# Designing a minibinder against a bacterial phosphoesterase

The target is a bacterial phosphoesterase, or possibly one domain of it.

Target sequence: MKVGVISDTHDNVPNIKRAVEIFKKEKVDMVIHAGDFVAPFSVNPLNEMGIDYLGVFGNNDGEKVGLTNTSKGRIVDPPHIIKVAGKKILITHKLSTPELFAGAEIDLIIYGHNHKKEIKKVGSTLIVNPGECGGWLTGKSTIAIVDLIELSAKIIEI

The site combines helical residues of the target (V13, P14, K17, P40, F41 and N44) with loops carrying H10, D11, N12, V38, A39, N60, G62, E63, H115, W136 and L137. A 65-residue minibinder faces it with its second and fourth helices.

Starting design: MTLEDYRKYLSPEKYDYLRQSVDYVLRYIRRYGPEASETRRYRRVMIEGYFGIDFEEFLRLVLSQ

Folding the sequences together gives this model.
Amino acid sequence: MKVGVISDTHDNVPNIKRAVEIFKKEKVDMVIHAGDFVAPFSVNPLNEMGIDYLGVFGNNDGEKVGLTNTSKGRIVDPPHIIKVAGKKILITHKLSTPELFAGAEIDLIIYGHNHKKEIKKVGSTLIVNPGECGGWLTGKSTIAIVDLIELSAKIIEI
Amino acid sequence: MTLEDYRKYLSPEKYDYLRQSVDYVLRYIRRYGPEASETRRYRRVMIEGYFGIDFEEFLRLVLSQ
Repeated sequence: MKVGVISDTHDNVPNIKRAVEIFKKEKVDMVIHAGDFVAPFSVNPLNEMGIDYLGVFGNNDGEKVGLTNTSKGRIVDPPHIIKVAGKKILITHKLSTPELFAGAEIDLIIYGHNHKKEIKKVGSTLIVNPGECGGWLTGKSTIAIVDLIELSAKIIEI
Repeated sequence: MTLEDYRKYLSPEKYDYLRQSVDYVLRYIRRYGPEASETRRYRRVMIEGYFGIDFEEFLRLVLSQ
């Protein structure tokens, strides 16, 4: 069970399409977006990829009705918790106090917002920030792949 | 130059991407007013870097819709 992880796409449709091609090549089973899509049209490549996805709103996602309609309800308010392959996954945009999730038995935390790629463990919890997919200001664009069985992740530059 | 004129210089896919960006920024301005700029640093970099269009010209295209 592999999860594609993408965040902070900021309307960069070419980079979203590159990410989708990598997710297909990696044969991910689902994609999670940690927020900051911006315009509803940036959801279109995700709708067209043929892989299940969900996401959470980020701080730059002001057109929530448009994003909700375009994603057919797949983008929701953070924090959002799901269970996949027996793993409990928390999805949020901003992550300021990871200690608050101690005792909630979270296996994986996915976040974005700060545009800084990160893979770390706190106790038994894997924490992943895929970095920014948009890359407009830095010229550096990244995504992540998470293996839910191994509870491991890797960053891929796009 | 009109937005439609860009069909002559851009692939259909790139033209549609520009058109959707114009439409989004127009909706943003109509909702929040012309002074409540959506023009974050990201949008300017996108328009000037990816499309090669001066940002002032882009705003003129937006406001002419």

Every structure and every effect on binding described here comes from computation, with no measurement behind it. Substitutions are always in the binder, and each trial modifies the template, meaning the best design so far.

## Trial 1. What do E13→T, R27→A and Y50→Q do to the starting design?

They are predicted to weaken binding greatly. In the template, E13 and R27 on helix 2 form salt bridges with target K17 and E63, while Y50 on helix 4 rests against target P14 and W136. The variant has no reliable pose, but removing both charges and an aromatic ring plausibly costs too much. The starting design remains the template.

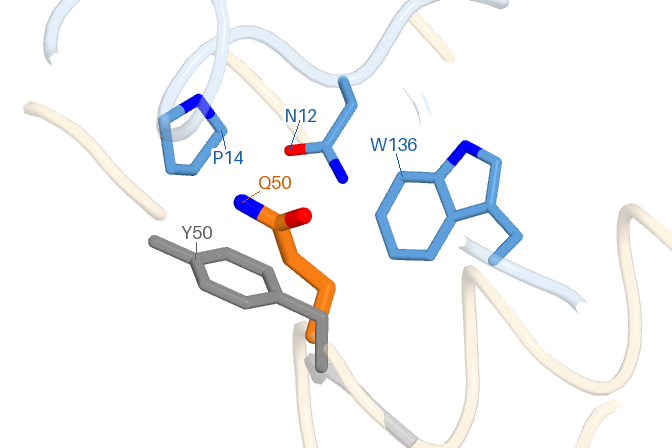
Y50→Q, laid onto the template's pose near target N12, P14 and W136, with the old side chain gray, the new one orange and target residues blue. Each close-up shows one of several predicted models, with close polar atoms joined by dashes; the description keeps to bonds found in a majority of the models.

## Trial 2. How does helix 4 respond to Y42→M and G49→K?

Predicted binding is improved, and both substitutions enter the template. M42 lies against target H10, W136 and L137, as the tyrosine did; a flexible, nonpolar chain may fit among them more easily. Position 49 has no steady contact before or after. Binder Y24 loses target P40 and binder Y50 loses target W136, so the contacts alone do not explain the gain.

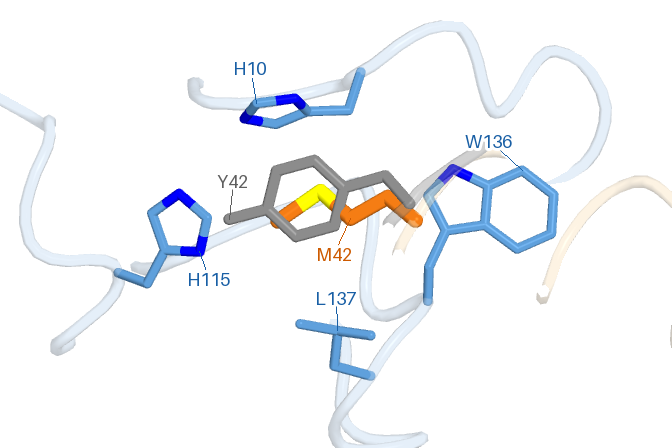
Y42→M beside target H10, H115, W136 and L137.

## Trial 3. What follows from Q20→Y and M46→L?

The pair is predicted to destabilize the complex severely, and no trustworthy pose emerges. In the template, Q20 on helix 2 touches target F41, and M46 on helix 4 touches target W136. A bulky tyrosine or a branched leucine may fit poorly against these rings, though either could be responsible.

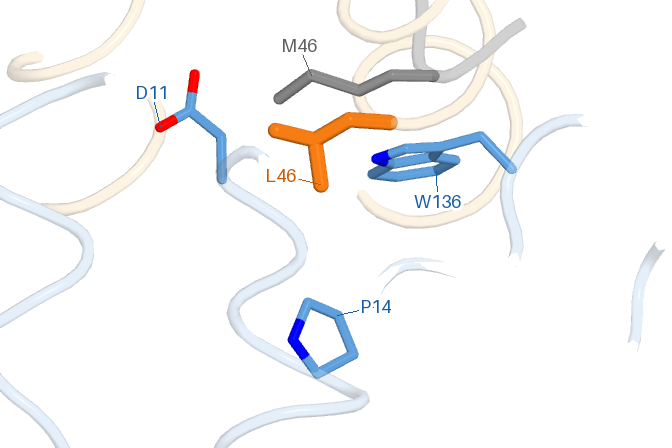
M46→L near target D11, P14 and W136.

## Trial 4. Where do Q20→K, M42→Y and I47→M lead?

They lead to reduced predicted binding. K20 still meets target F41, and position 47 on helix 4 stays out of steady contact. Y42 keeps methionine's partners and adds target H115, while the contacts lost in trial 2 return. More contact is evidently no guarantee of improvement. The result fits a preference for M42 without isolating it.

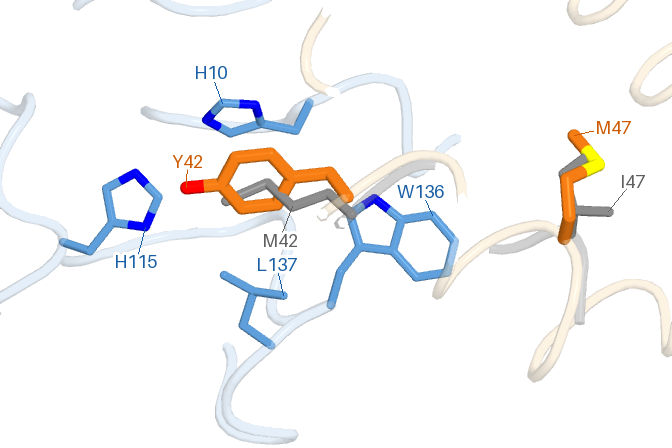
M42→Y and I47→M, with target H10, H115, W136 and L137.

## Trial 5. What happens with E13→D and Y17→N on helix 2?

Predicted binding is sharply reduced. D13 keeps the salt bridge to target K17 and now touches target P14. N17 preserves tyrosine's hydrogen bonds to the backbone of target D11 and V13, but no longer reaches target F41. Elsewhere contacts rearrange, and binder R27 loses its bridge to target E63. Hydrogen bonding may be insufficient without the ring's nonpolar surface.

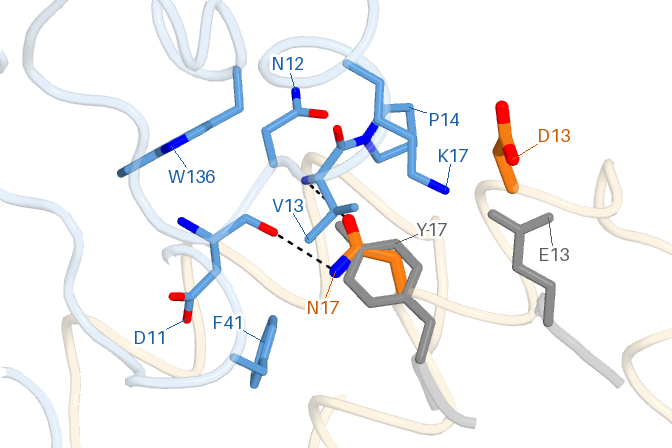
Y17→N and E13→D among target D11, N12, V13, P14, K17, F41 and W136.

## Trial 6. What comes of D5→E, S21→N and E38→R?

Together they are predicted to strengthen binding, and all three are carried forward. On helix 2, N21 settles against target F41, which the shorter serine only grazed. Position 5 on helix 1 stays clear of the target, and position 38 on helix 3 gives up a faint contact with target N60.

Binder R40 now hydrogen-bonds to target N60, M46 reaches target D11, and Y50 regains target W136. Better coverage of the phenylalanine and the new hydrogen bond may both help, but no single substitution can be credited.

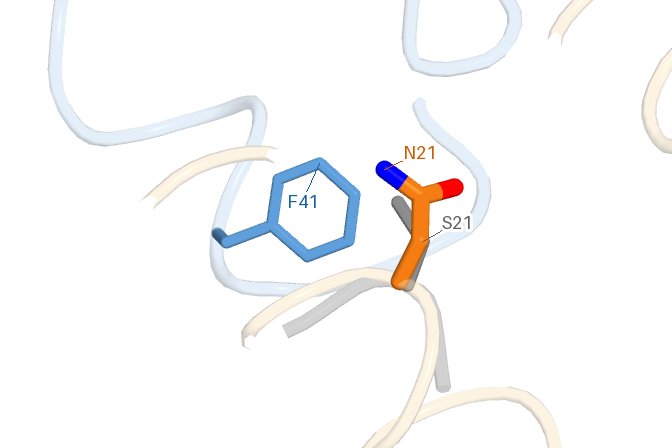
S21→N beside target F41.

## Trial 7. How does the new template take Q20→K and Y24→F?

The variant is predicted to bind more weakly. K20 stays on target F41. F24, on helix 2, keeps tyrosine's contacts with target V38, A39 and E63 and adds target P40 and F41. Although binder Y32 and T39 also gain contacts, binder R27 loses its bridge to target E63 and R40 its hydrogen bond to target N60. These polar losses may outweigh the extra packing.

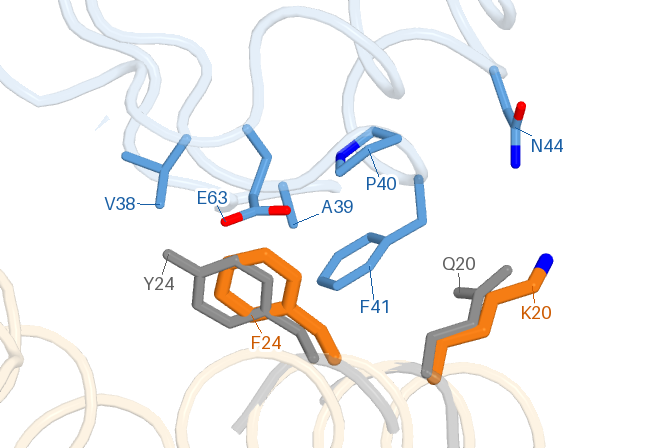
Y24→F and Q20→K, with target V38, A39, P40, F41, N44 and E63.

## Trial 8. What is the effect of Y17→K with V45→L?

Predicted binding is greatly reduced, with no dependable pose. The template's Y17 covers target V13, P14 and F41 while hydrogen-bonding to the backbone, and V45 on helix 4 touches target W136. Lysine would put a charge on a largely nonpolar patch close to target K17, and the larger leucine might crowd the tryptophan.

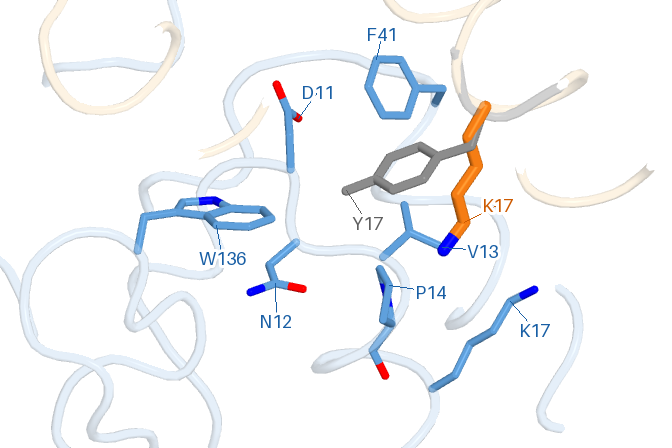
Y17→K, laid onto the template's pose near target D11, N12, V13, P14, K17, F41 and W136.

## Trial 9. How do Y17→N, R41→W and Y50→F fare?

They are predicted to destabilize the complex strongly. The pose shifts, and N17 holds only target P14 and the D11 backbone, losing target V13 and F41. On helix 4, W41 drops arginine's contact with target L137, while F50 keeps target P14 and W136 and adds N12. Binder R27 again loses its salt bridge. With trials 5 and 8, this suggests that Y17 helps seat the binder.

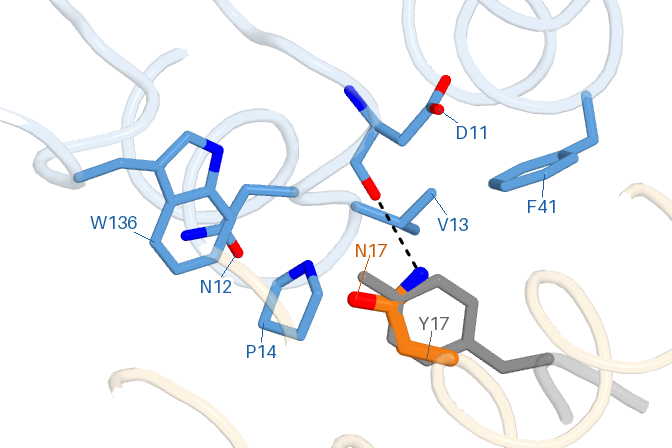
Y17→N among target D11, N12, V13, P14, F41 and W136.

## Trial 10. What do R27→Q and M42→R bring?

They bring a large reduction in predicted binding. Neutral Q27 lets go of target E63, although binder R31 forms a bridge there instead, and binder R40 loses target N60. R42 touches the same residues as methionine, but its charge may be unwelcome beside target W136 and L137.

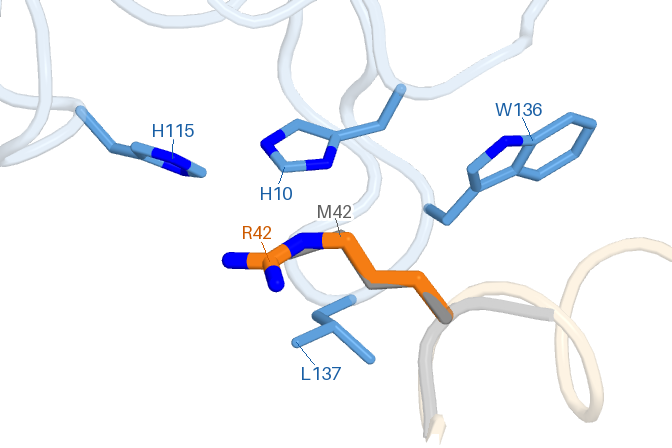
M42→R beside target H10, H115, W136 and L137.

## Trial 11. What about E13→D, R27→T and M42→F?

This combination is predicted to weaken binding substantially. The shorter D13 no longer pairs with target K17, and T27 only brushes target E63. F42 retains target H10 and W136 but misses L137. Losing both salt bridges is a plausible cause, so the result says little about phenylalanine alone.

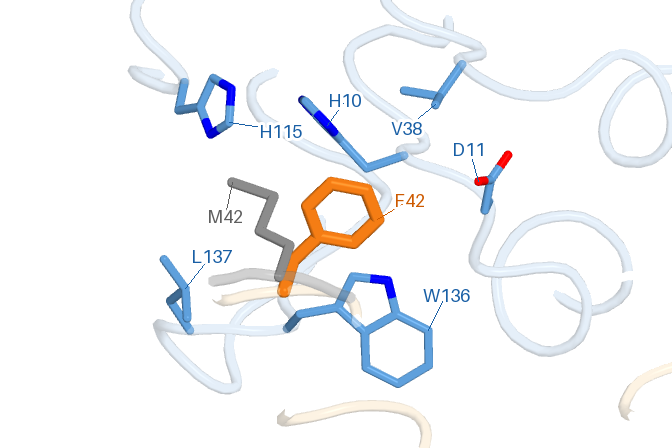
M42→F with target H10, D11, V38, H115, W136 and L137.

## Trial 12. How does the complex respond to Q20→F, N21→Q and M42→N?

It is predicted to be heavily destabilized, and the binder cannot be placed reliably. The template's Q20 and N21 both lie against target F41, where larger side chains may crowd each other. Short, polar N42 would probably cover target H10, W136 and L137 less well than methionine.

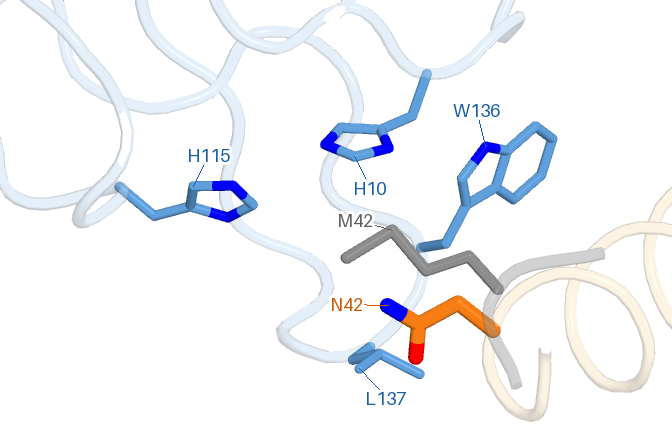
M42→N, laid onto the template's pose near target H10, H115, W136 and L137.

## Trial 13. What results from N21→M and M42→W?

Predicted binding is reduced. M21 keeps target F41 and adds D11, while W42 adds target V38 to methionine's partners. Binder Y24 gains target P40, but binder R41 loses target L137. The bulky indole may disturb its neighbour, though the contacts offer no clear explanation.

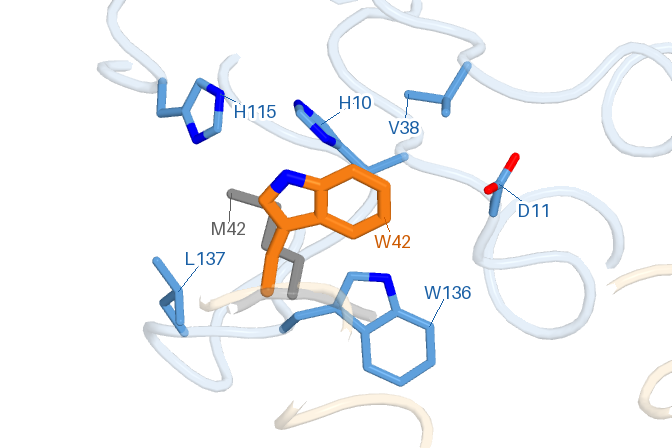
M42→W with target H10, D11, V38, H115, W136 and L137.

## Trial 14. What do Y24→H, R27→E and R31→Q do on helix 2?

They are predicted to weaken binding markedly. H24 hydrogen-bonds to target E63 and trades target V38 for F41. E27 loses the salt bridge, and Q31 loses arginine's light touch on target G62 and E63. Replacing positive charges with a negative and a neutral residue probably repels the target's glutamate, and new contacts from binder Y28, V45 and K49 do not compensate.

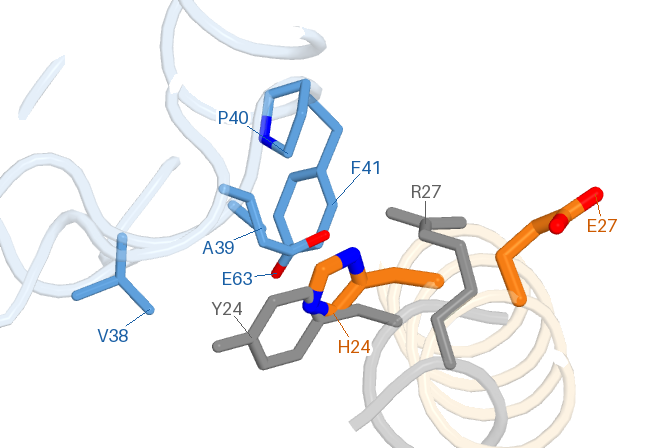
Y24→H and R27→E near target V38, A39, P40, F41 and E63.

## Trial 15. What happens with N21→R and R40→Y?

Predicted binding falls steeply, and no credible pose is found. In the template, N21 touches target F41, and R40, in the loop before helix 4, hydrogen-bonds to target N60. A long, charged residue may not fit at 21, and tyrosine may be unable to reproduce the loop's bond.

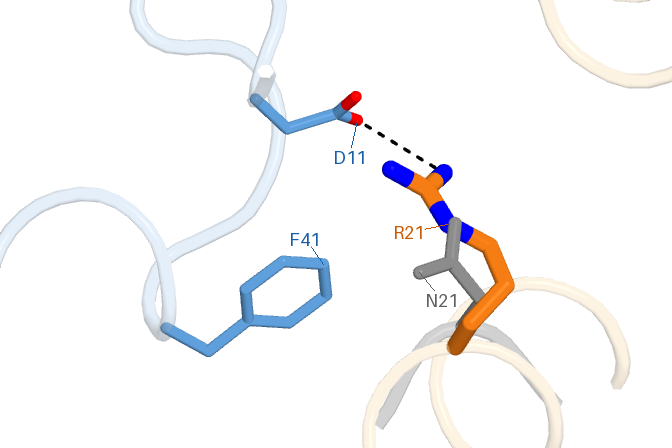
N21→R near target D11 and F41.

## Trial 16. Where do Q20→E, R40→Y and M42→D leave the design?

They leave it with much weaker predicted binding. E20 remains on target F41. Y40 hydrogen-bonds to target H10 instead of N60, and D42 also bonds to that histidine, touching target W136 but losing L137. Binder Y24 loses target E63. The new bonds seem a poor exchange for methionine's packing, and the added negative charge may suit a site containing D11 and E63 badly.

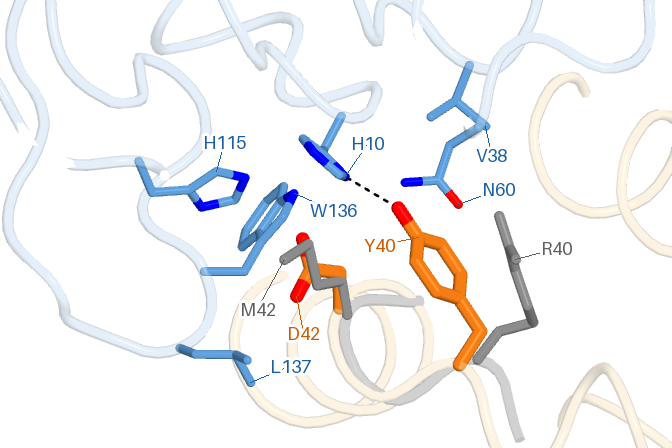
M42→D and R40→Y with target H10, V38, N60, H115, W136 and L137.

## Trial 17. What is the outcome of R27→W, R41→Q and Y50→V?

The set is predicted to destabilize the complex. W27 lies against target E63 but cannot form a salt bridge. Q41 loses target L137, and the smaller V50 keeps target W136 but not P14. Each substitution gives something up, so the cost may be shared.

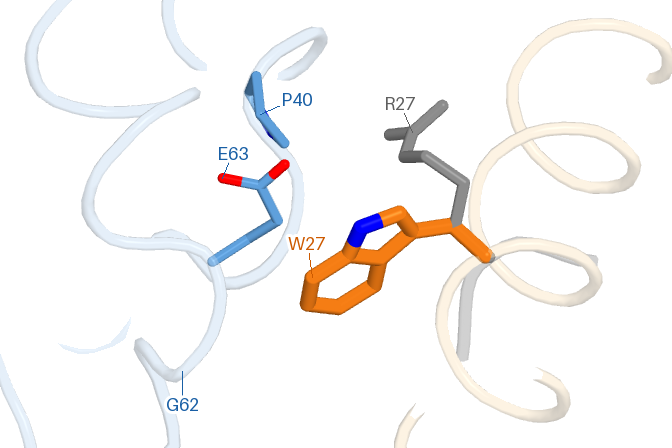
R27→W near target P40, G62 and E63.

## Trial 18. How do Y24→S, R27→H and R31→K perform?

Predicted binding is much reduced. Target E63 still has partners: a hydrogen bond from H27 replaces arginine's bridge, and K31 turns a marginal contact into a salt bridge. Little S24, however, touches only target F41, abandoning V38, A39 and E63. Polar pairing apparently cannot make up for the missing ring.

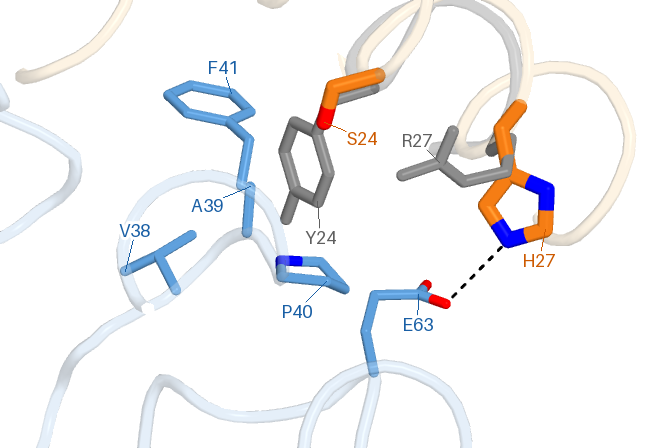
Y24→S and R27→H near target V38, A39, P40, F41 and E63.

## Trial 19. What follows from N21→Y, R40→K and M42→K?

They are predicted to weaken binding greatly. Y21 adds target D11 to its contact with F41, while K40 only skims target N60. K42 keeps methionine's partners, hydrogen-bonds to target H10 and bridges to target E132, but binder R43 loses its bridge to target D11. That loss and the cost of burying lysine's charge may outweigh the gains.

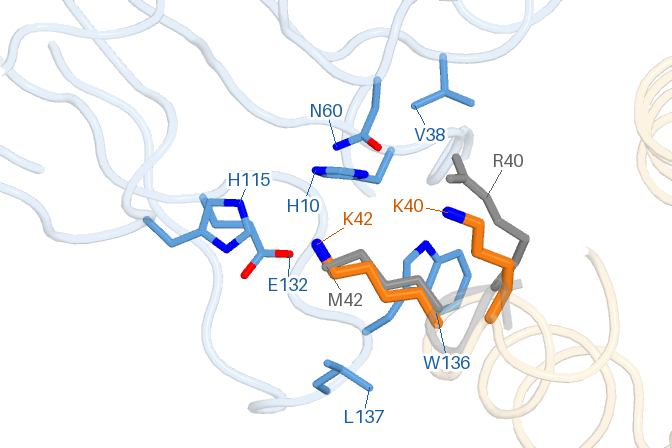
M42→K and R40→K with target H10, V38, N60, H115, E132, W136 and L137.

## The final design

The best design overall is the template from trial 6, carrying D5→E, S21→N, E38→R, Y42→M and G49→K. Its interface is modelled with confidence, and it is predicted to bind far more strongly than the start.

Final sequence: MTLEEYRKYLSPEKYDYLRQNVDYVLRYIRRYGPEASRTRRMRRVMIEKYFGIDFEEFLRLVLSQ

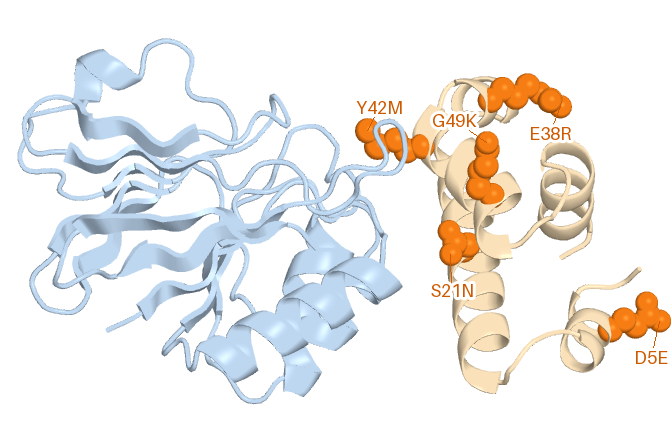
The final complex, with the target pale blue, the binder pale orange and side chains that differ from the start as orange spheres.

## What does this target want from a binder?

Because substitutions always come in groups, preferences at single positions are inferences.

On helix 2, the predictions favor tyrosines at 17 and 24. The first covers target V13, P14 and F41 while hydrogen-bonding to the backbone, and the second covers target V38, A39 and E63. Between them, the neutral amides Q20 and N21 suit target F41. Charged residues with enough reach flank this patch: E13 for target K17 and R27 for target E63.

On helix 4, the predictions favor flexible, uncharged methionine at 42, against target H10, W136 and L137, with V45, M46 and Y50 also surrounding that tryptophan. Binder arginines complete the interface: R40 bonds to target N60, R41 lies along target L137, and R43 pairs with target D11.

The predictions argue against shrinking the tyrosines, removing or reversing the charge at 27, enlarging 20 or 21, and placing charged, short polar or aromatic side chains at 42. They also discourage giving up an established salt bridge or hydrogen bond merely to gain contacts elsewhere.